# Fitting a nanobody to a bacterial ABC transporter domain

The site on this bacterial ABC transporter domain-containing protein poses a mixed chemical problem. Oily and aromatic side chains lie beside several arginines, so a binder must cover hydrophobic surface while accommodating positive charge.

Target sequence: MSNDPNALEITDLRAGYDASDVLLGMSLQVGSNERVGLFGPNGHGKTTLLNTISRVIRPRAGSVRFMGDTIDALAPHKIVARGLIQVPQGNRLFPDMQIMETLELAAFTPHARKELKANLDYVLELFPRLAERRQQQCKTLSGGERQMLSIGVGLMCAPRMLMLDEPTLGLSPKLKDELAQAIAEISARGIPLLLVEQDIAFILSLVDRMYLVDHGEITREIRRGTEVDHQEIMDMYFGSGGA

Starting nanobody: QVQLVESGGGLVQAGGSLRLSCAASGRTDIILFSGWFRQAQGKEREFVATISWDGSVTYYTNSVKGRFTISRDDATNTVYLQMNSLKPEDTAIYYCAANKQVDLIAVINADEVDYWGQGTQVTVSS

In silico complex, binder last:
């Protein structure tokens, strides 16, 4: 029986923009050895939740604990320094920068610099495609390779936990499978994950449990091994008579 | 909201030096990288240099390596670009740039920059 404390605990979190709340009291947890999914349509609060956890958006109410410590009052760079790393959706690469330079630049905190060699070796082992092209410019990468590099950048930050915002957006089924394998390997090294996705089959194939988000609220929790109808869930959130 | 204000531009002879400053105000706690871009007449805005929020990581475009130094002063929230051995092709409007913390390396790509300054003219005469 595991009695590990949660890596991330979010309690009744409320946040938004100006006069409008987007998060309407979300609560969720991520275990210290767990992959947790966050599923729902765009605009329903998934990215806002990640940005609130990372303190880019200040919460209006609720609390966030990371590795047992309250992080509500911390500046964003102190959250990053504690190893809570958000990999944003969309890959921001410098076309003329070499892959190796990109990975080395990502190790910008004092702790990440101390771990640079080990983390770089791991990233290149995890993504052989990047290792083969390490001296090439980022502009030579395919969309899938750019996503691999984005995850590698996150790993160079020496994370104790990763939050991934739609890492498979726009990728082929084959590339989604390759990313799923890499994500599983990252988790197996003891890095808990919070994964935001819109592809129900992908997220269920990878996570231990997931939260369903609807209009700023968590409406359901699904654990691995629970019988679920993928099409029924997709229809509930994306389809129906209005798709 | 982040505001960036450049200063220190001007006219200088080839081989000379100039120091640009960029003072940041507002929500500076979300800035992970700051940097400089430049735009010569009739050309696209191009990356020059970037520095991390604590000053420990720097990166330069190849054409300025060894001549330009980017630095920062935490006490004043100010980023500097020391430009030595200036050449006529360094003539441009220089813009300060900054990116939000969630974009780890985006300040180097102009299309991904979150905040821009107003620009300061640097003119290098032969």
């Amino acid at each position: 029986m595991s009695n590990d404390p949660n890596a991330l605990e979010i309690t009744d979190l409320r946040a938004g923009y100006d006069a409008s709340d987007v998060l309407l009291g979300m609560s969720l947890q991520v275990g210290s050895n767990e992959r947790v999914g966050l599923f729902g349509p765009n605009g329903h609060g998934k990215t806002t939740l990640l940005n609130t956890i990372s303190r880019v958006i200040r919460p209006r109410a609720g609390s966030v604990r990371f590795m047992g410590d309250t992080i509500d009052a911390l500046a964003p760079h102190k959250i990053v320094a504690r190893g809570l790393i958000q990999v944003p959706q969309g890959n921001r690469l410098f076309p003329d920068m070499q892959i190796m330079e990109t990975l080395e630049l990502a190790a910008f905190t004092p702790h990440a610099r101390k771990e640079l060699k080990a983390n770089l070796d791991y990233v290149l082992e995890l993504f052989p495609r990047l290792a083969e092209r390490r001296q090439q410019q980022c502009k030579t990468l395919s969309g899938g390779e750019r996503q691999m590099l984005s995850i590698g950048v996150g790993l160079m930050c020496a994370p104790r936990m990763l939050m991934l915002d739609e890492p498979t957006l726009g990728l082929s089924p084959k590339l989604k499978d390759e990313l799923a394998q890499a994500i599983a390997e990252i988790s197996a090294r003891g890095i808990p994950l919070l994964l935001v996705e819109q592809d129900i089959a992908f997220i269920l194939s990878l996570v231990d449990r997931m939260y369903l988000v609807d209009h700023g609220e968590i409406t359901r929790e699904i654990r691995r091994g629970t019988e679920v109808d993928h099409q029924e869930i997709m229809d509930m959130y994306f389809g129906s008579g209005g798709a | 909201q982040v505001q960036l204000v450049e200063s220190g531009g001007g006219l200088v002879q080839a081989g000379g030096s100039l120091r640009l400053s960029c003072a940041a105000s507002g929500r500076t706690d979300i800035i992970l990288f700051s940097g400089w871009f430049r735009q010569a007449q009739g050309k696209e805005r191009e990356f020059v240099a970037t520095i991390s929020w604590d000053g420990s990581v720097t990166y330069y475009t190849n054409s300025v390596k060894g001549r330009f130094t980017i630095s920062r002063d935490d006490a004043t929230n100010t980023v500097y670009l020391q430009m030595n051995s200036l050449k006529p092709e360094d003539t441009a409007i220089y813009y300060c740039a900054a990116n939000k913390q969630v974009d780890l390396i985006a300040v180097i790509n102009a299309d991904e920059v979150d905040y821009w300054g107003q620009g300061t003219q640097v003119t290098v005469s032969s």

Numbering runs sequentially along each chain, without an antibody scheme. All structures and binding effects are computational estimates that experiments would have to confirm.

At the start, the nanobody's Phe33, Trp53 and Val57 gather around target Phe108, while its Ile105, Ile108 and Asn109 meet target Phe94. Binder Tyr59 hydrogen-bonds to target Glu101, and binder Glu112 forms a salt bridge with target Arg92.

Each candidate is compared with the parent, the best design so far. Replaced residues always belong to the nanobody, and their contact partners to the target.

## Asp29→Ile, Leu32→Tyr and Ile105→Val

Asp29 grazes target Ala75, Pro76 and His77, Leu32 has no steady partner, and Ile105 rests against Arg92, Leu93, Phe94 and Thr102. Computed binding goes down, and no reliable pose emerges. Valine may fill the hydrophobic patch less well, though the other replacements could equally be responsible.

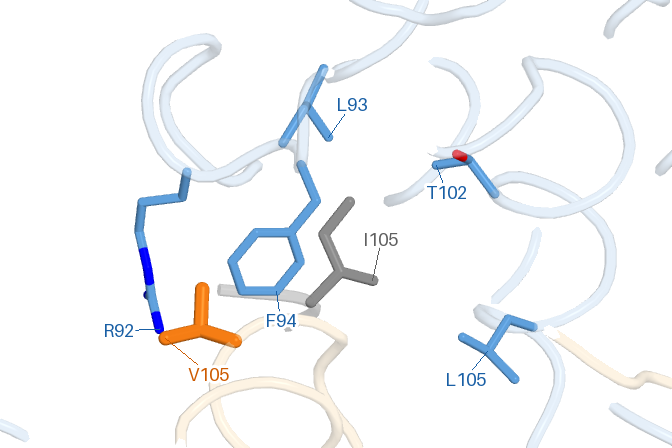
Ile105→Val near target Arg92, Leu93 and Phe94, with the old side chain gray, the new one orange and target residues blue. The close-ups each come from a single predicted structure, whose polar contacts are dashed; the text follows the consensus of the predictions, so the two can differ.

## Phe33→Tyr and Asn99→Tyr

Phe33 lies against target Phe108, while Asn99 only brushes Arg92. The pair is computed to be unfavorable. The binding geometry is uncertain, but an added hydroxyl at 33 or a bulky ring at 99 might be hard to accommodate.

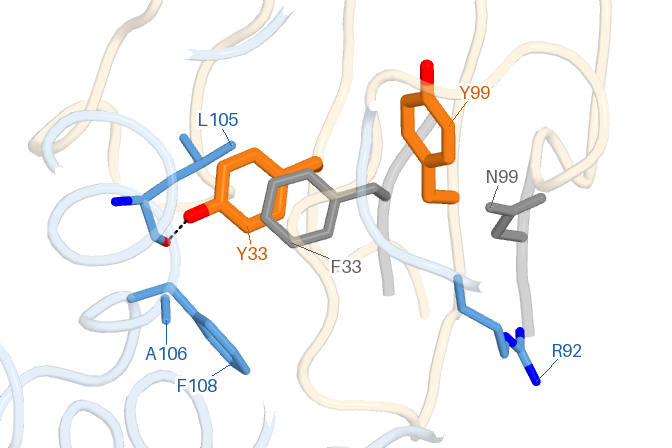
Phe33→Tyr and Asn99→Tyr with target Arg92, Leu105 and Phe108.

## Leu104→His, Val107→Leu and Ile108→Ala

Of these CDR3 residues, only Ile108 makes steady contact, with target Phe94 and Met97. Predicted affinity is about unchanged, and the parent stays. Without a dependable pose, this only weakly suggests that Ile108's bulk is dispensable.

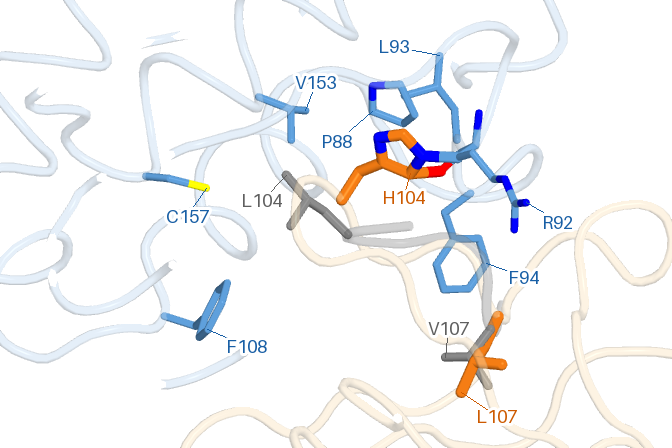
Leu104→His and Val107→Leu near target Arg92, Phe94 and Phe108.

## Arg27→Gln and Leu32→Ile

Arg27 sits near the like charge of target Arg58, and Leu32 lacks a lasting contact. The predicted effect is neutral. Gln27 removes the charge clash but finds no partner, while Ile32 meets Pro76 and His77. These apparent improvements do not displace the parent.

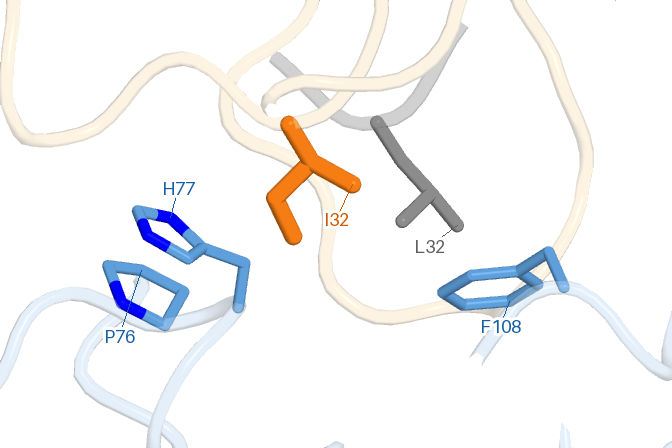
Leu32→Ile beside target Pro76, His77 and Phe108.

## Gln101→Arg, Asp103→Glu and Leu104→Pro

Asp103 lightly touches target Pro88 and Arg92; the other two have no regular partners. Computed binding holds level, leaving the parent in place. Glu103 forms a salt bridge with Arg92 and Pro104 meets Phe108, but Arg101 brings positive charge up to Arg92. Attraction and repulsion may cancel.

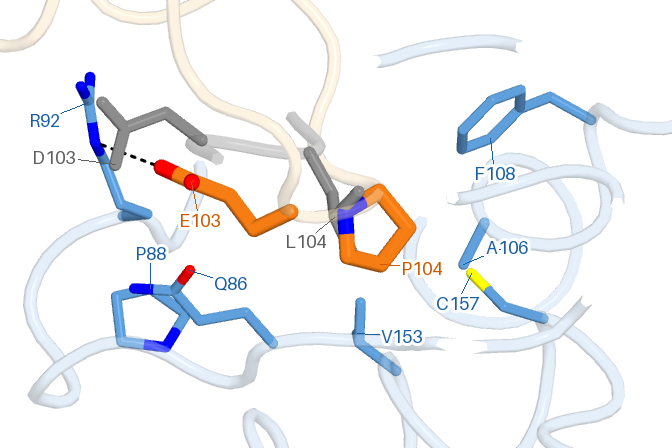
Leu104→Pro and Asp103→Glu with target Pro88, Arg92 and Phe108.

## Asp29→Ser, Leu32→Arg and Val102→Ile

Asp29 skims target Ala75, Pro76 and His77, Val102 skims Gln86, and Leu32 makes no consistent contact. This combination is expected to hurt. Its placement is unresolved, but removing an acid and adding an arginine plausibly suits an arginine-rich site poorly.

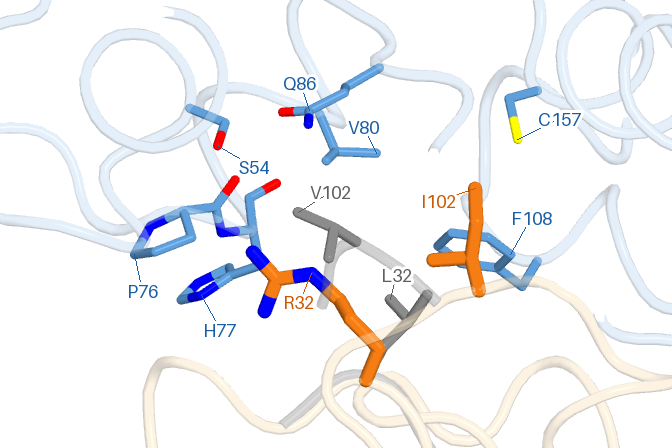
Val102→Ile and Leu32→Arg, overlaid on the parent's pose near target His77, Gln86 and Phe108.

## Ser52→Asn, Trp53→Tyr and Gln101→Asn

Trp53 leans on target His77 and Phe108, whereas Ser52 and Gln101 have no steady partners. Predicted affinity increases, and this candidate becomes the parent.

Tyr53 keeps both contacts with a smaller ring, Asn52 just reaches Phe108 and Arg113, and Asn101 meets Pro76. Binder Val102 also gains target Val56, and binder Leu104 gains target Ile85. The loops may seat better together, although no single replacement can take the credit.

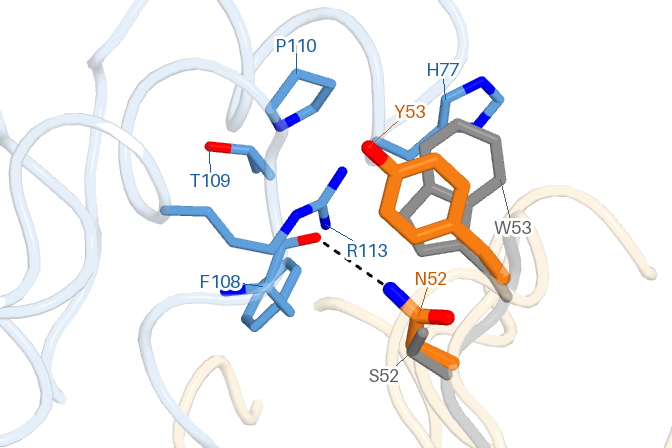
Trp53→Tyr and Ser52→Asn near target His77, Phe108 and Arg113.

## Asp29→Tyr, Tyr53→Gln and Ile105→Phe

In the new parent, Asp29 contacts target Pro76, Tyr53 contacts His77 and Phe108, and Ile105 contacts Leu93 and Val153. Computed binding goes down sharply, with no trustworthy pose. Glutamine gives up an aromatic face, and phenylalanine may be too large for isoleucine's space.

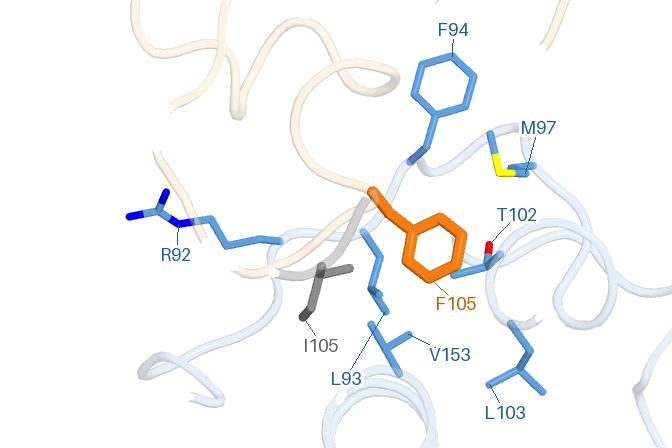
Ile105→Phe, superposed on the parent's pose among target Leu93, Phe94 and Val153.

## Asp29→Leu and Phe33→Asp

Asp29 rests on target Pro76, and Phe33 on Leu105 and Phe108. The predicted effect is strongly negative. No clear arrangement emerges, but a carboxylate at 33 would probably shed water without finding a compensating partner on this oily surface. Losing the acid at 29 may also contribute.

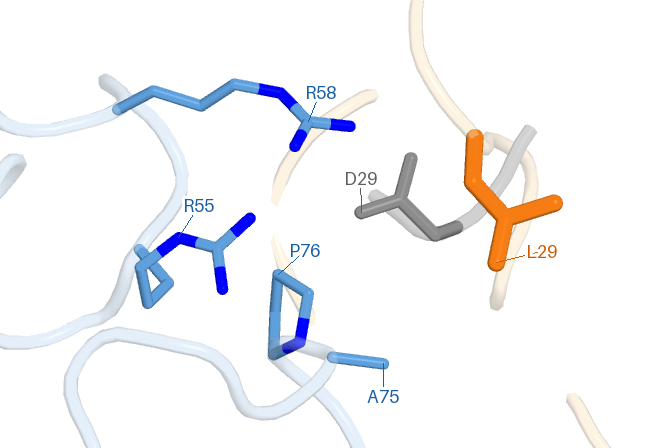
Asp29→Leu, placed on the parent's pose near target Arg55, Arg58 and Pro76.

## Phe33→Arg, Tyr53→Glu and Leu104→Ile

Phe33 and Tyr53 share target Phe108, also touching Leu105 and His77 respectively, while Leu104 meets Ile85. Predicted affinity decreases steeply, and the complex cannot be modelled with confidence. Trading two rings for charges likely undermines the hydrophobic cover around Phe108.

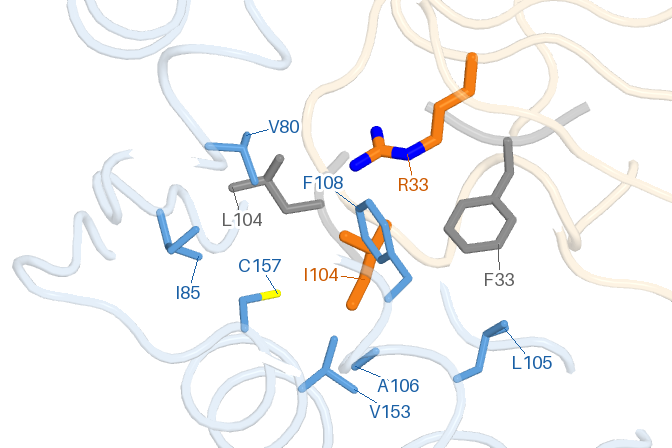
Leu104→Ile and Phe33→Arg with target Ile85, Leu105 and Phe108.

## Arg27→Lys, Ser56→Leu and Val102→Ala

Arg27 lies against target Arg58 and hydrogen-bonds to the backbone of Arg55 and Val56. Ser56 hydrogen-bonds to target Arg113, and Val102 touches Val56 and Gln86. Computed binding hardly moves, so the parent is retained.

Lys27 loses the backbone bonds yet stays near Arg58, Ala102 keeps only target Val56, and Leu56 settles against Arg113. A new salt bridge from binder Asp54 to Arg113 may offset the losses.

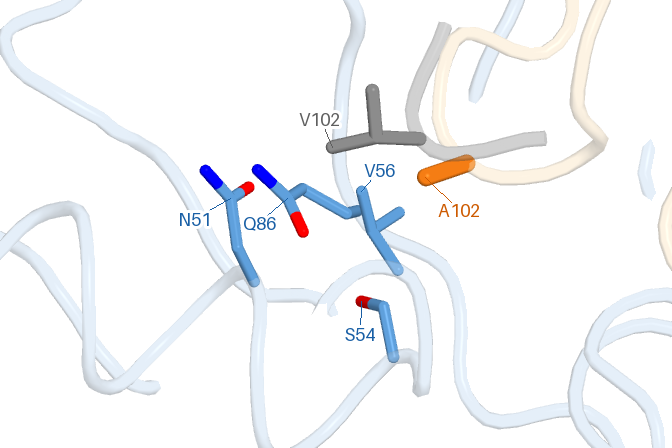
Val102→Ala near target Ser54, Val56 and Gln86.

## Asp29→Met, Leu32→Val and Tyr59→Val

Asp29 touches target Pro76, Leu32 touches Phe108, and Tyr59 spans Met97 and Glu101, hydrogen-bonding to the latter. The set is computed to be highly unfavorable and yields no convincing pose. Val59 lacks both tyrosine's reach and its hydroxyl, a plausible cost alongside the CDR1 changes.

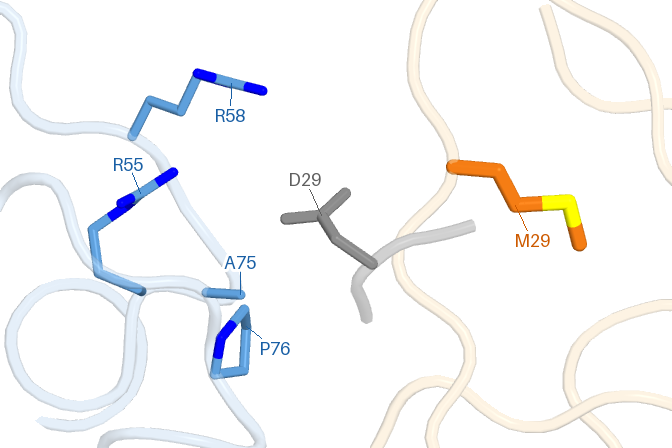
Asp29→Met, overlaid on the parent's pose near target Arg55, Arg58 and Pro76.

## Val57→Leu and Asn101→Gln

Val57 sits against target Leu105 and Phe108, and Asn101 against Pro76. Lengthening both is expected to hurt. Leu57 keeps the same partners and Gln101 adds Val80, but binder Leu104 loses Ile85. The longer side chains may shift the loops, though the contacts give no clear explanation.

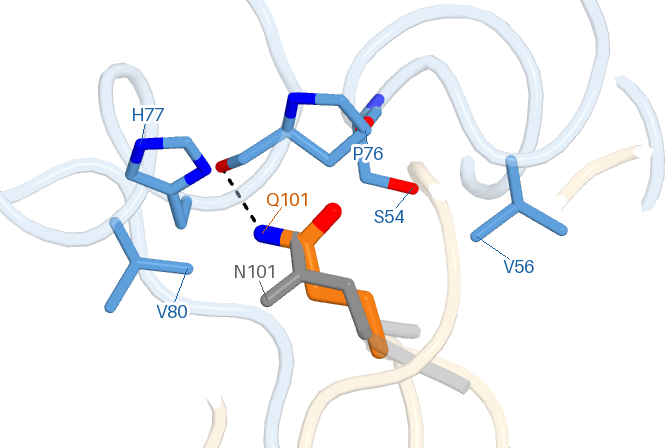
Asn101→Gln with target Pro76, His77 and Val80.

## Ser56→Glu and Leu104→Gly

Ser56 hydrogen-bonds to target Arg113, and Leu104 rests on Ile85. Computed binding goes up substantially, and both replacements are kept.

Glu56 lies against Arg113 without forming a salt bridge, and Gly104 grazes Ala106, Phe108, Val153 and Cys157. Elsewhere, binder Asp54 pairs with target Arg113 and binder Asp29 with target Arg55. Binder Leu32 gains His77, while Asn101 leaves Pro76.

Glycine may let CDR3 settle more comfortably, and the extra acid may complement the basic surface, but their contributions cannot be separated. The Asp54 bridge alone seems insufficient, since it also appears with Leu56, without a predicted gain.

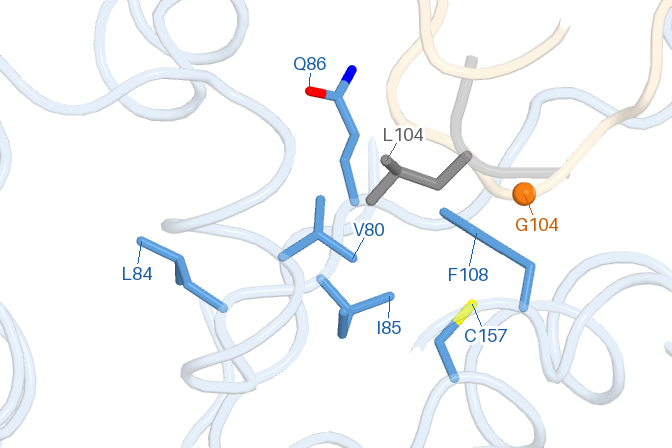
Leu104→Gly near target Ile85, Phe108 and Cys157.

## The resulting design

The best design carries Ser52→Asn, Trp53→Tyr, Ser56→Glu, Gln101→Asn and Leu104→Gly. Its predicted affinity is far above that of the starting nanobody, and its modelled interface is moderately confident.

Final sequence: QVQLVESGGGLVQAGGSLRLSCAASGRTDIILFSGWFRQAQGKEREFVATINYDGEVTYYTNSVKGRFTISRDDATNTVYLQMNSLKPEDTAIYYCAANKNVDGIAVINADEVDYWGQGTQVTVSS

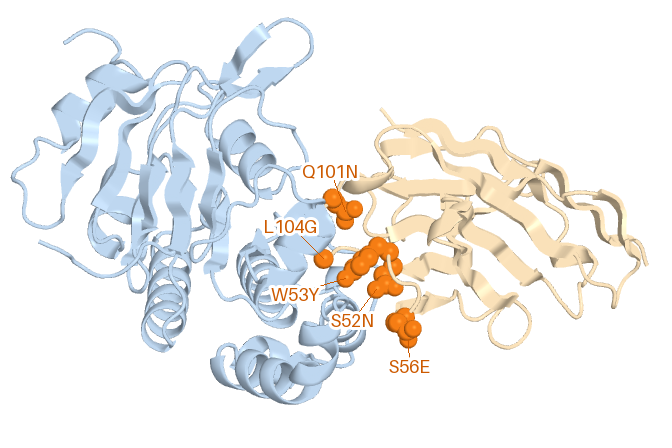
The final complex, with the target pale blue, the binder pale orange and side chains that differ from the start as orange spheres.

## What this target wants

The predictions favor hydrophobic cover for target Phe108, supplied by binder Leu32, Phe33, Tyr53 and Val57, with Asn52 hydrogen-bonding to that target residue's backbone. Binder Ile105 and Ile108 cover target Phe94, and binder Tyr59 combines packing with a hydrogen bond to target Glu101. At binder position 104, glycine is favored when paired with Glu56.

Around these patches, the predictions favor acids facing the target's arginines: binder Asp29 at Arg55, Asp54 and Glu56 at Arg113, and Asp103 and Glu112 at Arg92.

They disfavor candidates that replace binder Asp29 or Phe33, lose the aromatic ring at 53 or 59, or resize Ile105. Each such change comes bundled with others, so these cautions remain inferences. Avoid above all putting charges in place of the rings around target Phe108, and do not assume that an added contact raises predicted affinity.